Q: What surface of the target does the binder cover?

A: The target is a MobB (molybdopterin-guanine dinucleotide biosynthesis protein B) domain-containing protein from Eubacteriales. The site spans a helix near its C-terminus, the following tail and neighboring loops, mixing charged and hydrophobic side chains.

Q: Here is the target: MENSSLNKSSELKVISIVATKSGTGKTTLIEALIPILKEKNYNIGVLKHDAHKFEIDKEGKDSYRFVKAGADKMVISSKEKIAMIEKLKEEKDLEEILELFVGMDLVIIEGYKNNGYPKIEVHRKEVDSKLLCENESSDRTKFLAVATDEKLNLDIEQLDINDVNKIAEFIEDKVIFKVREGEINNGKNIRM

And here is the starting minibinder: MSEAEREREAVREIKRIAESGELSLDEQKEEFEKILKRFENPEILDRLEDEFHRAMREARRKR

This is the structural model for those sequences.
Amino acid sequence: MENSSLNKSSELKVISIVATKSGTGKTTLIEALIPILKEKNYNIGVLKHDAHKFEIDKEGKDSYRFVKAGADKMVISSKEKIAMIEKLKEEKDLEEILELFVGMDLVIIEGYKNNGYPKIEVHRKEVDSKLLCENESSDRTKFLAVATDEKLNLDIEQLDINDVNKIAEFIEDKVIFKVREGEINNGKNIRM
Amino acid sequence: MSEAEREREAVREIKRIAESGELSLDEQKEEFEKILKRFENPEILDRLEDEFHRAMREARRKR
């Protein structure tokens, strides 16, 4: 069996929504993007990175009790949905986590400032005057745009943070419909 | 065939690809990539990519 079919599974399209601080509007933007993209019949995945301890289950539920008693993996399955809680000894690679999204047309990552995936930075002037894309340690080439409430002096594409339809079209053009990277930046005259 | 005629034919193919109910999203991108390989002029490549994005957005709106 040839490996050509396995190469096609590596074509998962990913966009990270990032900001300098919590409370900038990442969650609000993602919540608004999803129904717009679903109306266009895309299958949408969402991955949230929480750098802190989190809890999603409720005390008193059987699932919560089993995990608290020491279960390393808990799966709840029904006709309509499945949920999983897994204890980790070490954090999984982002690429490994993204394998959970095979079959999605797009995965939106909330956070993960320091990953190698394309990014849209959310910015509001009253929240933070700083930009991740201007941080010396950032790989600026991964920032596709800044979604912002003011005009900034940047070479990076700027989007109106309140025009969610235009942000969705930008994601379609730059991420979902994107063809291979090999033609983008090598001086053979295809930006991408 | 002139380059302009080749570009117009490519545009028609792009619209057919975007409107196909038979092709997956990945297959549509693969077919478009084959069209791009027929050209070297960066202005033509830019216009064809713009056309592909526009046609794909329009086709996705109609679903």
């Amino acid at each position: 069996m040839e490996n050509s079919s396995l190469n096609k599974s590596s074509e998962l399209k990913v966009i990270s929504i990032v900001a300098t601080k919590s409370g900038t509007g990442k969650t609000t933007l993602i919540e608004a993007l999803i129904p717009i993209l679903k109306e266009k019949n895309y299958n949408i995945g969402v991955l949230k990175h929480d750098a802190h301890k989190f809890e999603i289950d409720k005390e008193g539920k059987d699932s919560y009790r089993f995990v608290k008693a020491g279960a390393d993996k808990m799966v709840i399955s029904s006709k309509e949905k499945i949920a999983m809680i897994e204890k980790l000894k070490e954090e999984k690679d982002l690429e490994e986590i993204l394998e959970l999204f095979v079959g999605m047309d797009l995965v939106i990552i909330e956070g993960y400032k320091n990953n190698g995936y394309p990014k849209i930075e959310v910015h509001r002037k009253e929240v933070d005057s700083k930009l991740l894309c201007e941080n010396e340690s950032s790989d600026r080439t991964k920032f596709l745009a800044v979604a912002t409430d003011e005009k900034l002096n940047l070479d990076i594409e700027q989007l109106d943070i309140n025009d969610v339809n235009k942000i969705a079209e930008f994601i379609e053009d730059k991420v979902i419909f994107k063809v291979r990277e090999g033609e983008i930046n090598n001086g053979k005259n295809i930006r991408m | 065939m002139s380059e302009a005629e080749r570009e117009r034919e490519a545009v028609r193919e792009i619209k057919r690809i975007a409107e196909s109910g038979e092709l997956s999203l990945d297959e549509q991108k693969e077919e478009f990539e084959k069209i791009l390989k027929r050209f070297e002029n960066p202005e033509i490549l830019d216009r064809l990519e713009d056309e592909f994005h526009r046609a794909m957005r329009e086709a996705r709106r109609k679903r």

How are mutations judged?

A: Structures and effects alike come from computation, with nothing measured experimentally. Each candidate is compared with the template, the best design so far. Initially that is the starting binder, which has no reliable placement on the target.

Q: What does E to Q at position 49 of the binder do?

A: Predicted affinity is about unchanged. Removing this charge from the third helix leaves the placement uncertain, and the template stays.

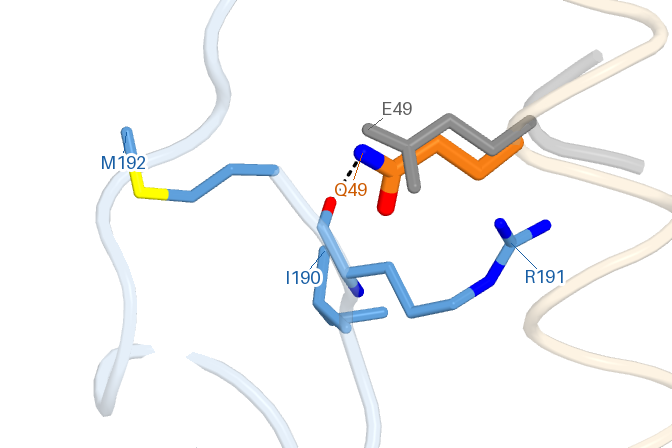
E to Q at position 49, with the old side chain gray, the new one orange, and target I190, R191 and M192 blue. Dashes in these pictures mark polar contacts in a single prediction; the text goes by what most predictions agree on, which may be fewer bonds.

Q: And P to L at position 42?

A: Computed binding stays level, so it is not kept. With leucine in the third helix, the binder still finds no definite position.

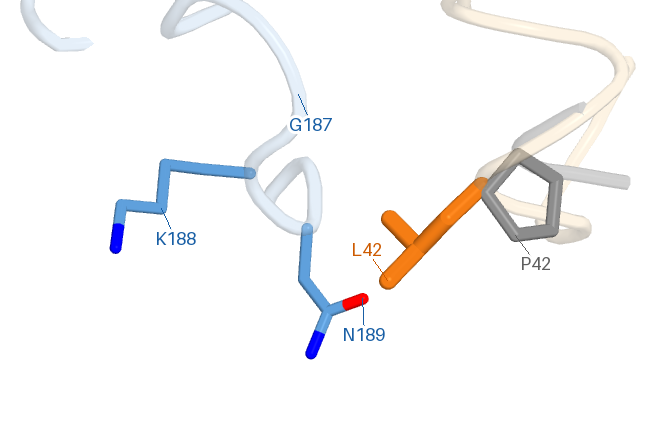
P to L at position 42, with target G187, K188 and N189.

Q: What about P to Y at position 42?

A: The calculation is again indifferent. An aromatic ring does not settle the placement either, and proline remains.

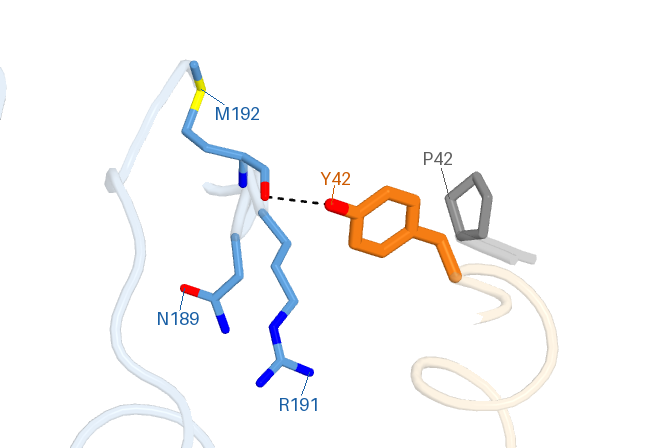
P to Y at position 42, with target N189, R191 and M192.

Q: Suppose we combine L to R at position 25, L to I at position 45 and R to H at position 60?

A: Predicted affinity is lower, and the candidate is dropped. Neither design docks reliably, so contacts cannot explain why.

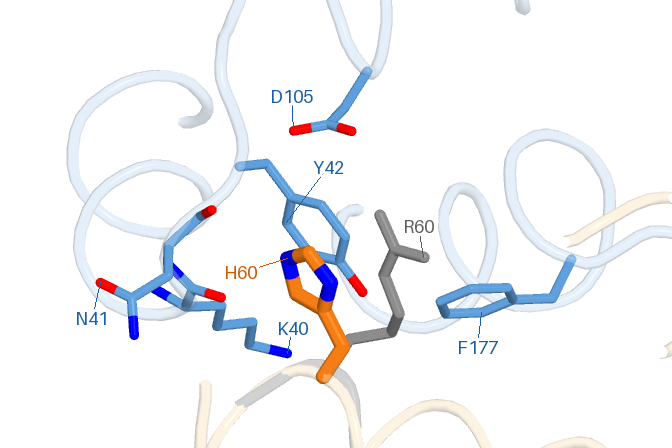
R to H at position 60, the old binder overlaid on the new pose, with target K40, N41 and Y42.

Q: How about K to M at position 29, K to E at position 37 and E to Q at position 49?

A: Computed binding goes up, and this becomes the template. A definite placement emerges: binder M29 lies against target F177 and V179, E37 against target I184, and Q49 against target M192. Methionine plausibly suits that hydrophobic patch better than lysine, but no single mutation can take the credit. Q49 alone makes no clear difference.

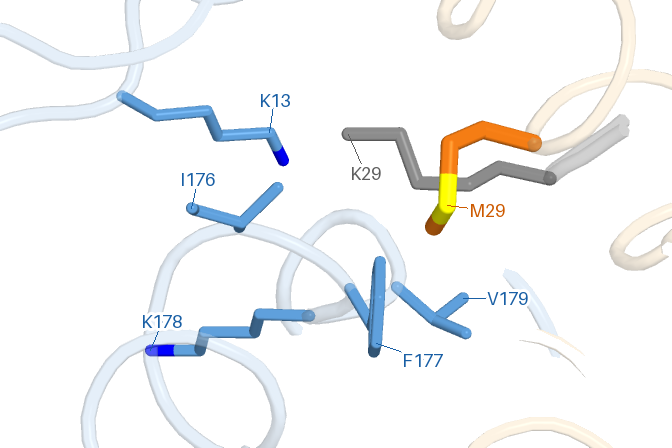
K to M at position 29, with target I176, F177 and V179.

Q: What comes of L to T at position 25, L to Q at position 36 and R to H at position 63?

A: The set is disfavored by the calculation, and the placement becomes uncertain again. In the template, L25 nestles among target Y42, D105, I176 and F177, L36 meets target V179, and R63 grazes target N41. Making both leucines polar may weaken hydrophobic packing, though the effects are not separated.

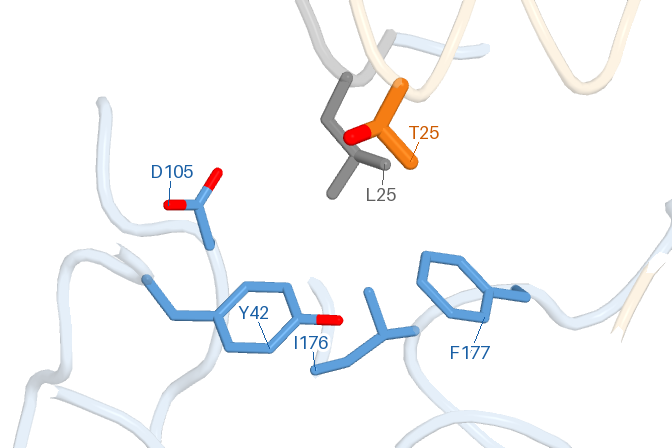
L to T at position 25, with target Y42, D105, I176 and F177.

Q: And H to N at position 53?

A: Predicted affinity is higher, so N53 is carried forward. Both side chains touch target D173 and F177. Elsewhere, binder Q49 gains a hydrogen bond to the backbone of F177 and binder F52 packs against that residue, while M29 loses target V179. The smaller asparagine may let its helix settle closer.

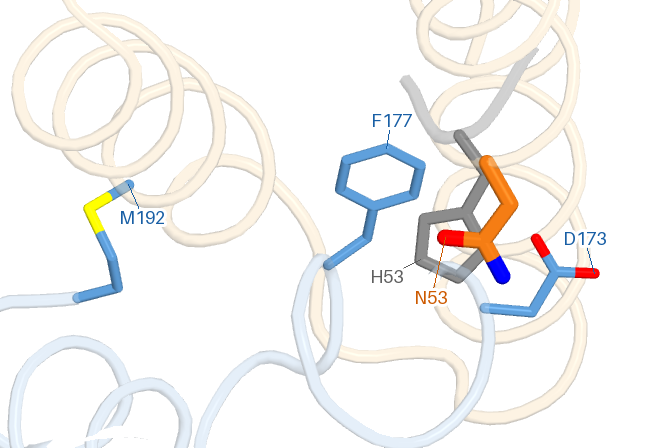
H to N at position 53, with target D173 and F177.

Q: What does M to Q at position 29 do?

A: Computed binding goes down, and methionine stays. Glutamine still touches target F177 and adds a hydrogen bond to the backbone of target I176. That bond probably fails to repay the cost of partly burying a polar amide.

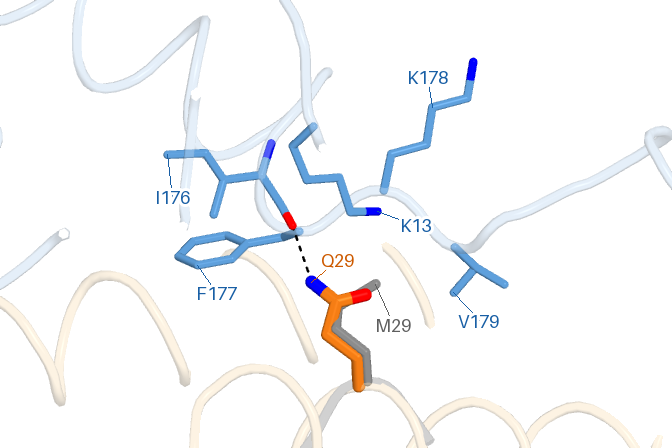
M to Q at position 29, with target I176 and F177.

Q: How does R to W at position 60 fare?

A: It is disfavored by the calculation. Arginine hydrogen-bonds to the backbone of target K40 and N41 and rests on Y42, whereas tryptophan only leans on K40. Binder R57 gains a salt bridge to target E172 but also nears the positive K40. The lost hydrogen bonds likely matter, and R60 stays.

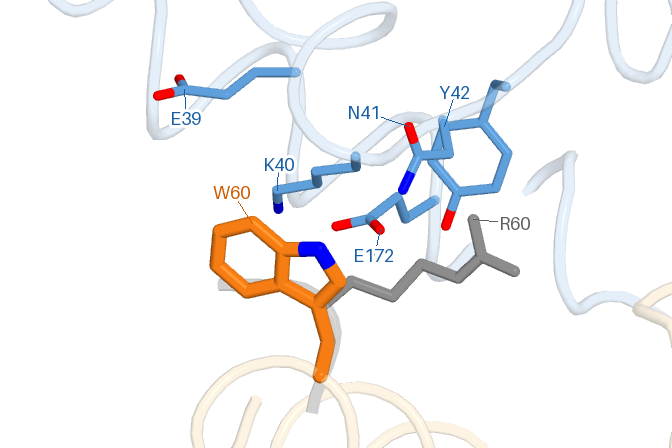
R to W at position 60, with target K40, N41, Y42 and E172.

Q: What about E to K at position 33?

A: Predicted affinity is much higher, giving a new template. Glutamate touches target V179 but sits near the similarly negative E183. Lysine lies along V179, E183 and I184. Binder E37 also gains packing with target N185 and a hydrogen bond to its backbone, and the backbone of binder F39 bonds to target N186. Reversing the charge seems to let the target's tail draw in.

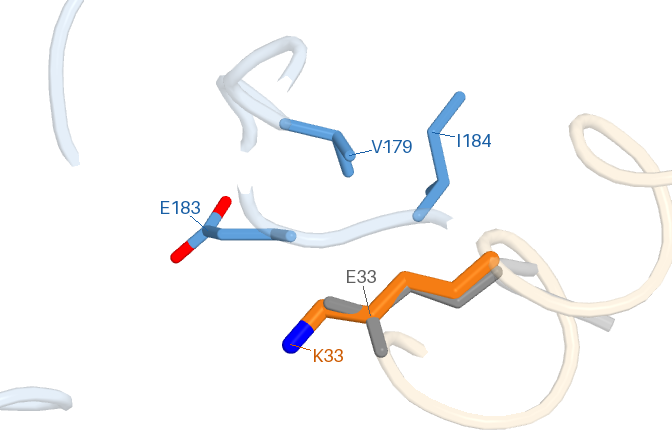
E to K at position 33, with target V179, E183 and I184.

Q: And K to Y at position 33?

A: Computed binding goes down sharply, so lysine is retained. Tyrosine touches the same target residues, but binder E37 loses its hold on target I184 and N185. Merely avoiding a negative charge appears insufficient; lysine's positive charge or slim, flexible shape probably matters too.

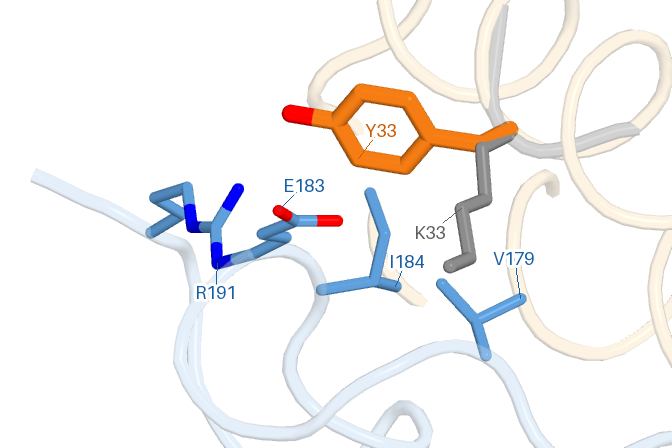
K to Y at position 33, with target V179, E183 and I184.

Q: What happens with E to D at position 37?

A: Predicted affinity is lower, and E37 stays. Aspartate keeps the contact with target I184 and the hydrogen bond to the backbone of N185, but no longer packs against N185. With charge unchanged, the shorter reach is the likely cause.

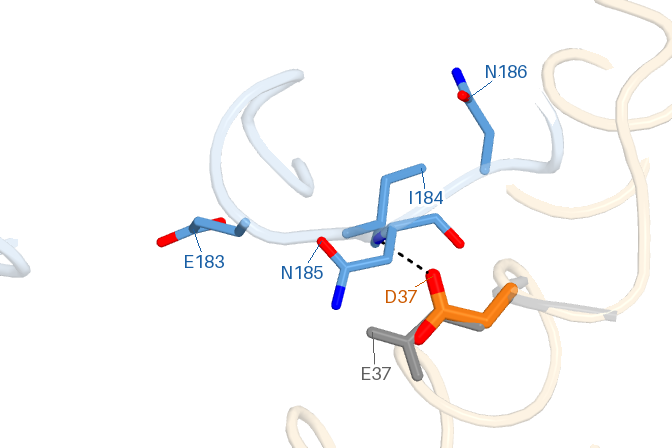
E to D at position 37, with target I184 and N185.

Q: And F to V at position 52?

A: The calculation disfavors it. Phenylalanine meets target F177, whereas valine meets V179 and the binder shifts. Binder M29 regains target V179, but L25 loses target F177, and K33 loses target E183 and I184. The large ring, which is kept, may hold the binder in register.

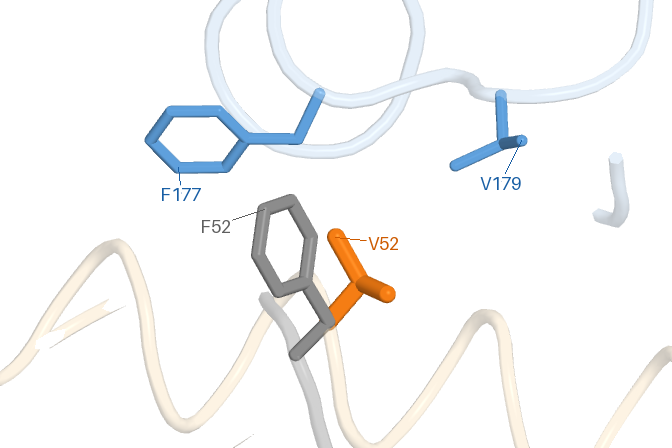
F to V at position 52, with target F177 and V179.

Q: What of E to H at position 40, P to Q at position 42 and R to L at position 63?

A: Computed binding is about the same, and the template stands. Binder E40 only brushes target N186 and G187, while H40 hydrogen-bonds to their backbones. Binder K33 gains a salt bridge to target E183. Position 42 has no steady contact either way, and L63 loses arginine's faint touch on target N41. The contacts do not explain why the added bonds bring no net gain.

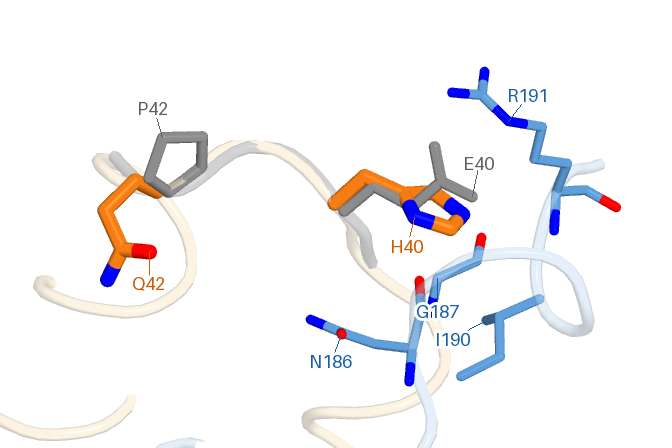
E to H at position 40 and P to Q at position 42, with target N186 and G187.

Q: How about L to F at position 36, L to F at position 45 and N to I at position 53?

A: Predicted affinity is far lower, so none is kept. Binder F36 retains target I184 but loses V179. F45 trades a slight touch on target N186 for packing against E181 and I184. I53 keeps asparagine's partners, yet Q49 loses its hydrogen bond to target F177, and F52 its packing there. Target E11 pairs with binder K33 but also nears binder E30. Added bulk may disturb the fit, though no one mutation can be blamed.

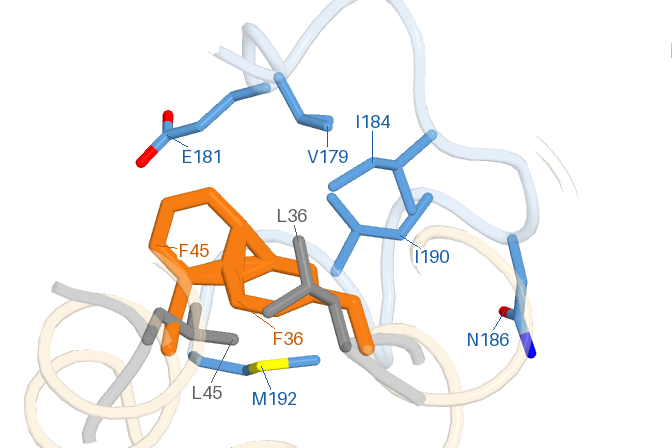
L to F at positions 36 and 45, with target V179, E181, I184 and N186.

Q: And P to V at position 42?

A: Computed binding is essentially unmoved, and proline stays. Neither residue makes lasting contact with the target, consistent with the other neutral results here.

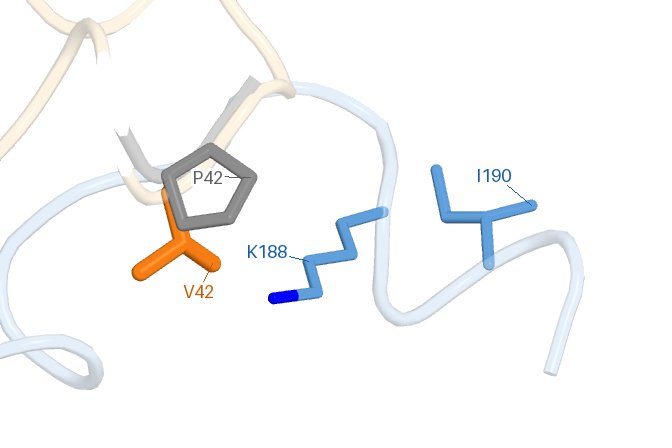
P to V at position 42, with target K188 and I190.

Q: Which design comes out best overall?

A: This one: MSEAEREREAVREIKRIAESGELSLDEQMEEFKKILERFENPEILDRLQDEFNRAMREARRKR

It carries the new residues M29, K33, E37, Q49 and N53. Its predicted affinity is far higher than the starting binder's, and its interface is confidently modelled.

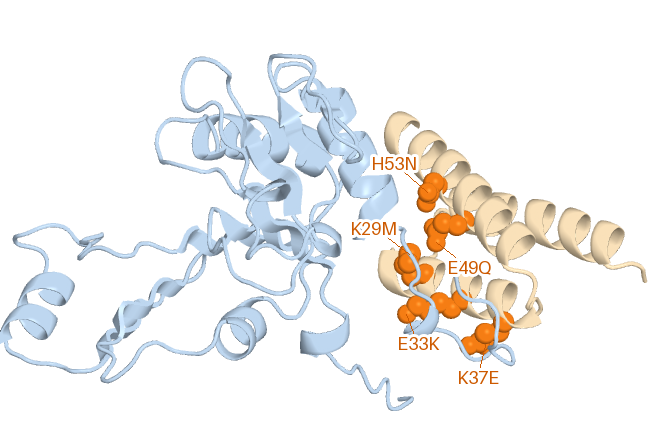
The final complex, target pale blue and binder pale orange, with side chains that differ from the start as orange spheres.

Q: So what does this target want from a binder?

A: The predictions favor a hydrophobic center over target F177 and V179, supplied by binder L25, M29, F32, L36, F52 and M56. Beside it, they favor a compact asparagine at position 53, with Q49 hydrogen-bonding to the target backbone.

Along the target's tail, they favor a flexible, positive lysine at binder position 33 and glutamate's reach at 37. At the other edge, binder R60 bonds to the backbone of target K40 and N41, and binder R57 pairs with target D173. Binder position 42 matters little.

They disfavor glutamate or tyrosine at 33, glutamine at 29, shorter side chains at 37 or 52, and tryptophan at 60. Polar replacements at 25 and 36, or bulkier hydrophobic ones at 36, 45 and 53, also look unfavorable, though that evidence comes only from combined mutations.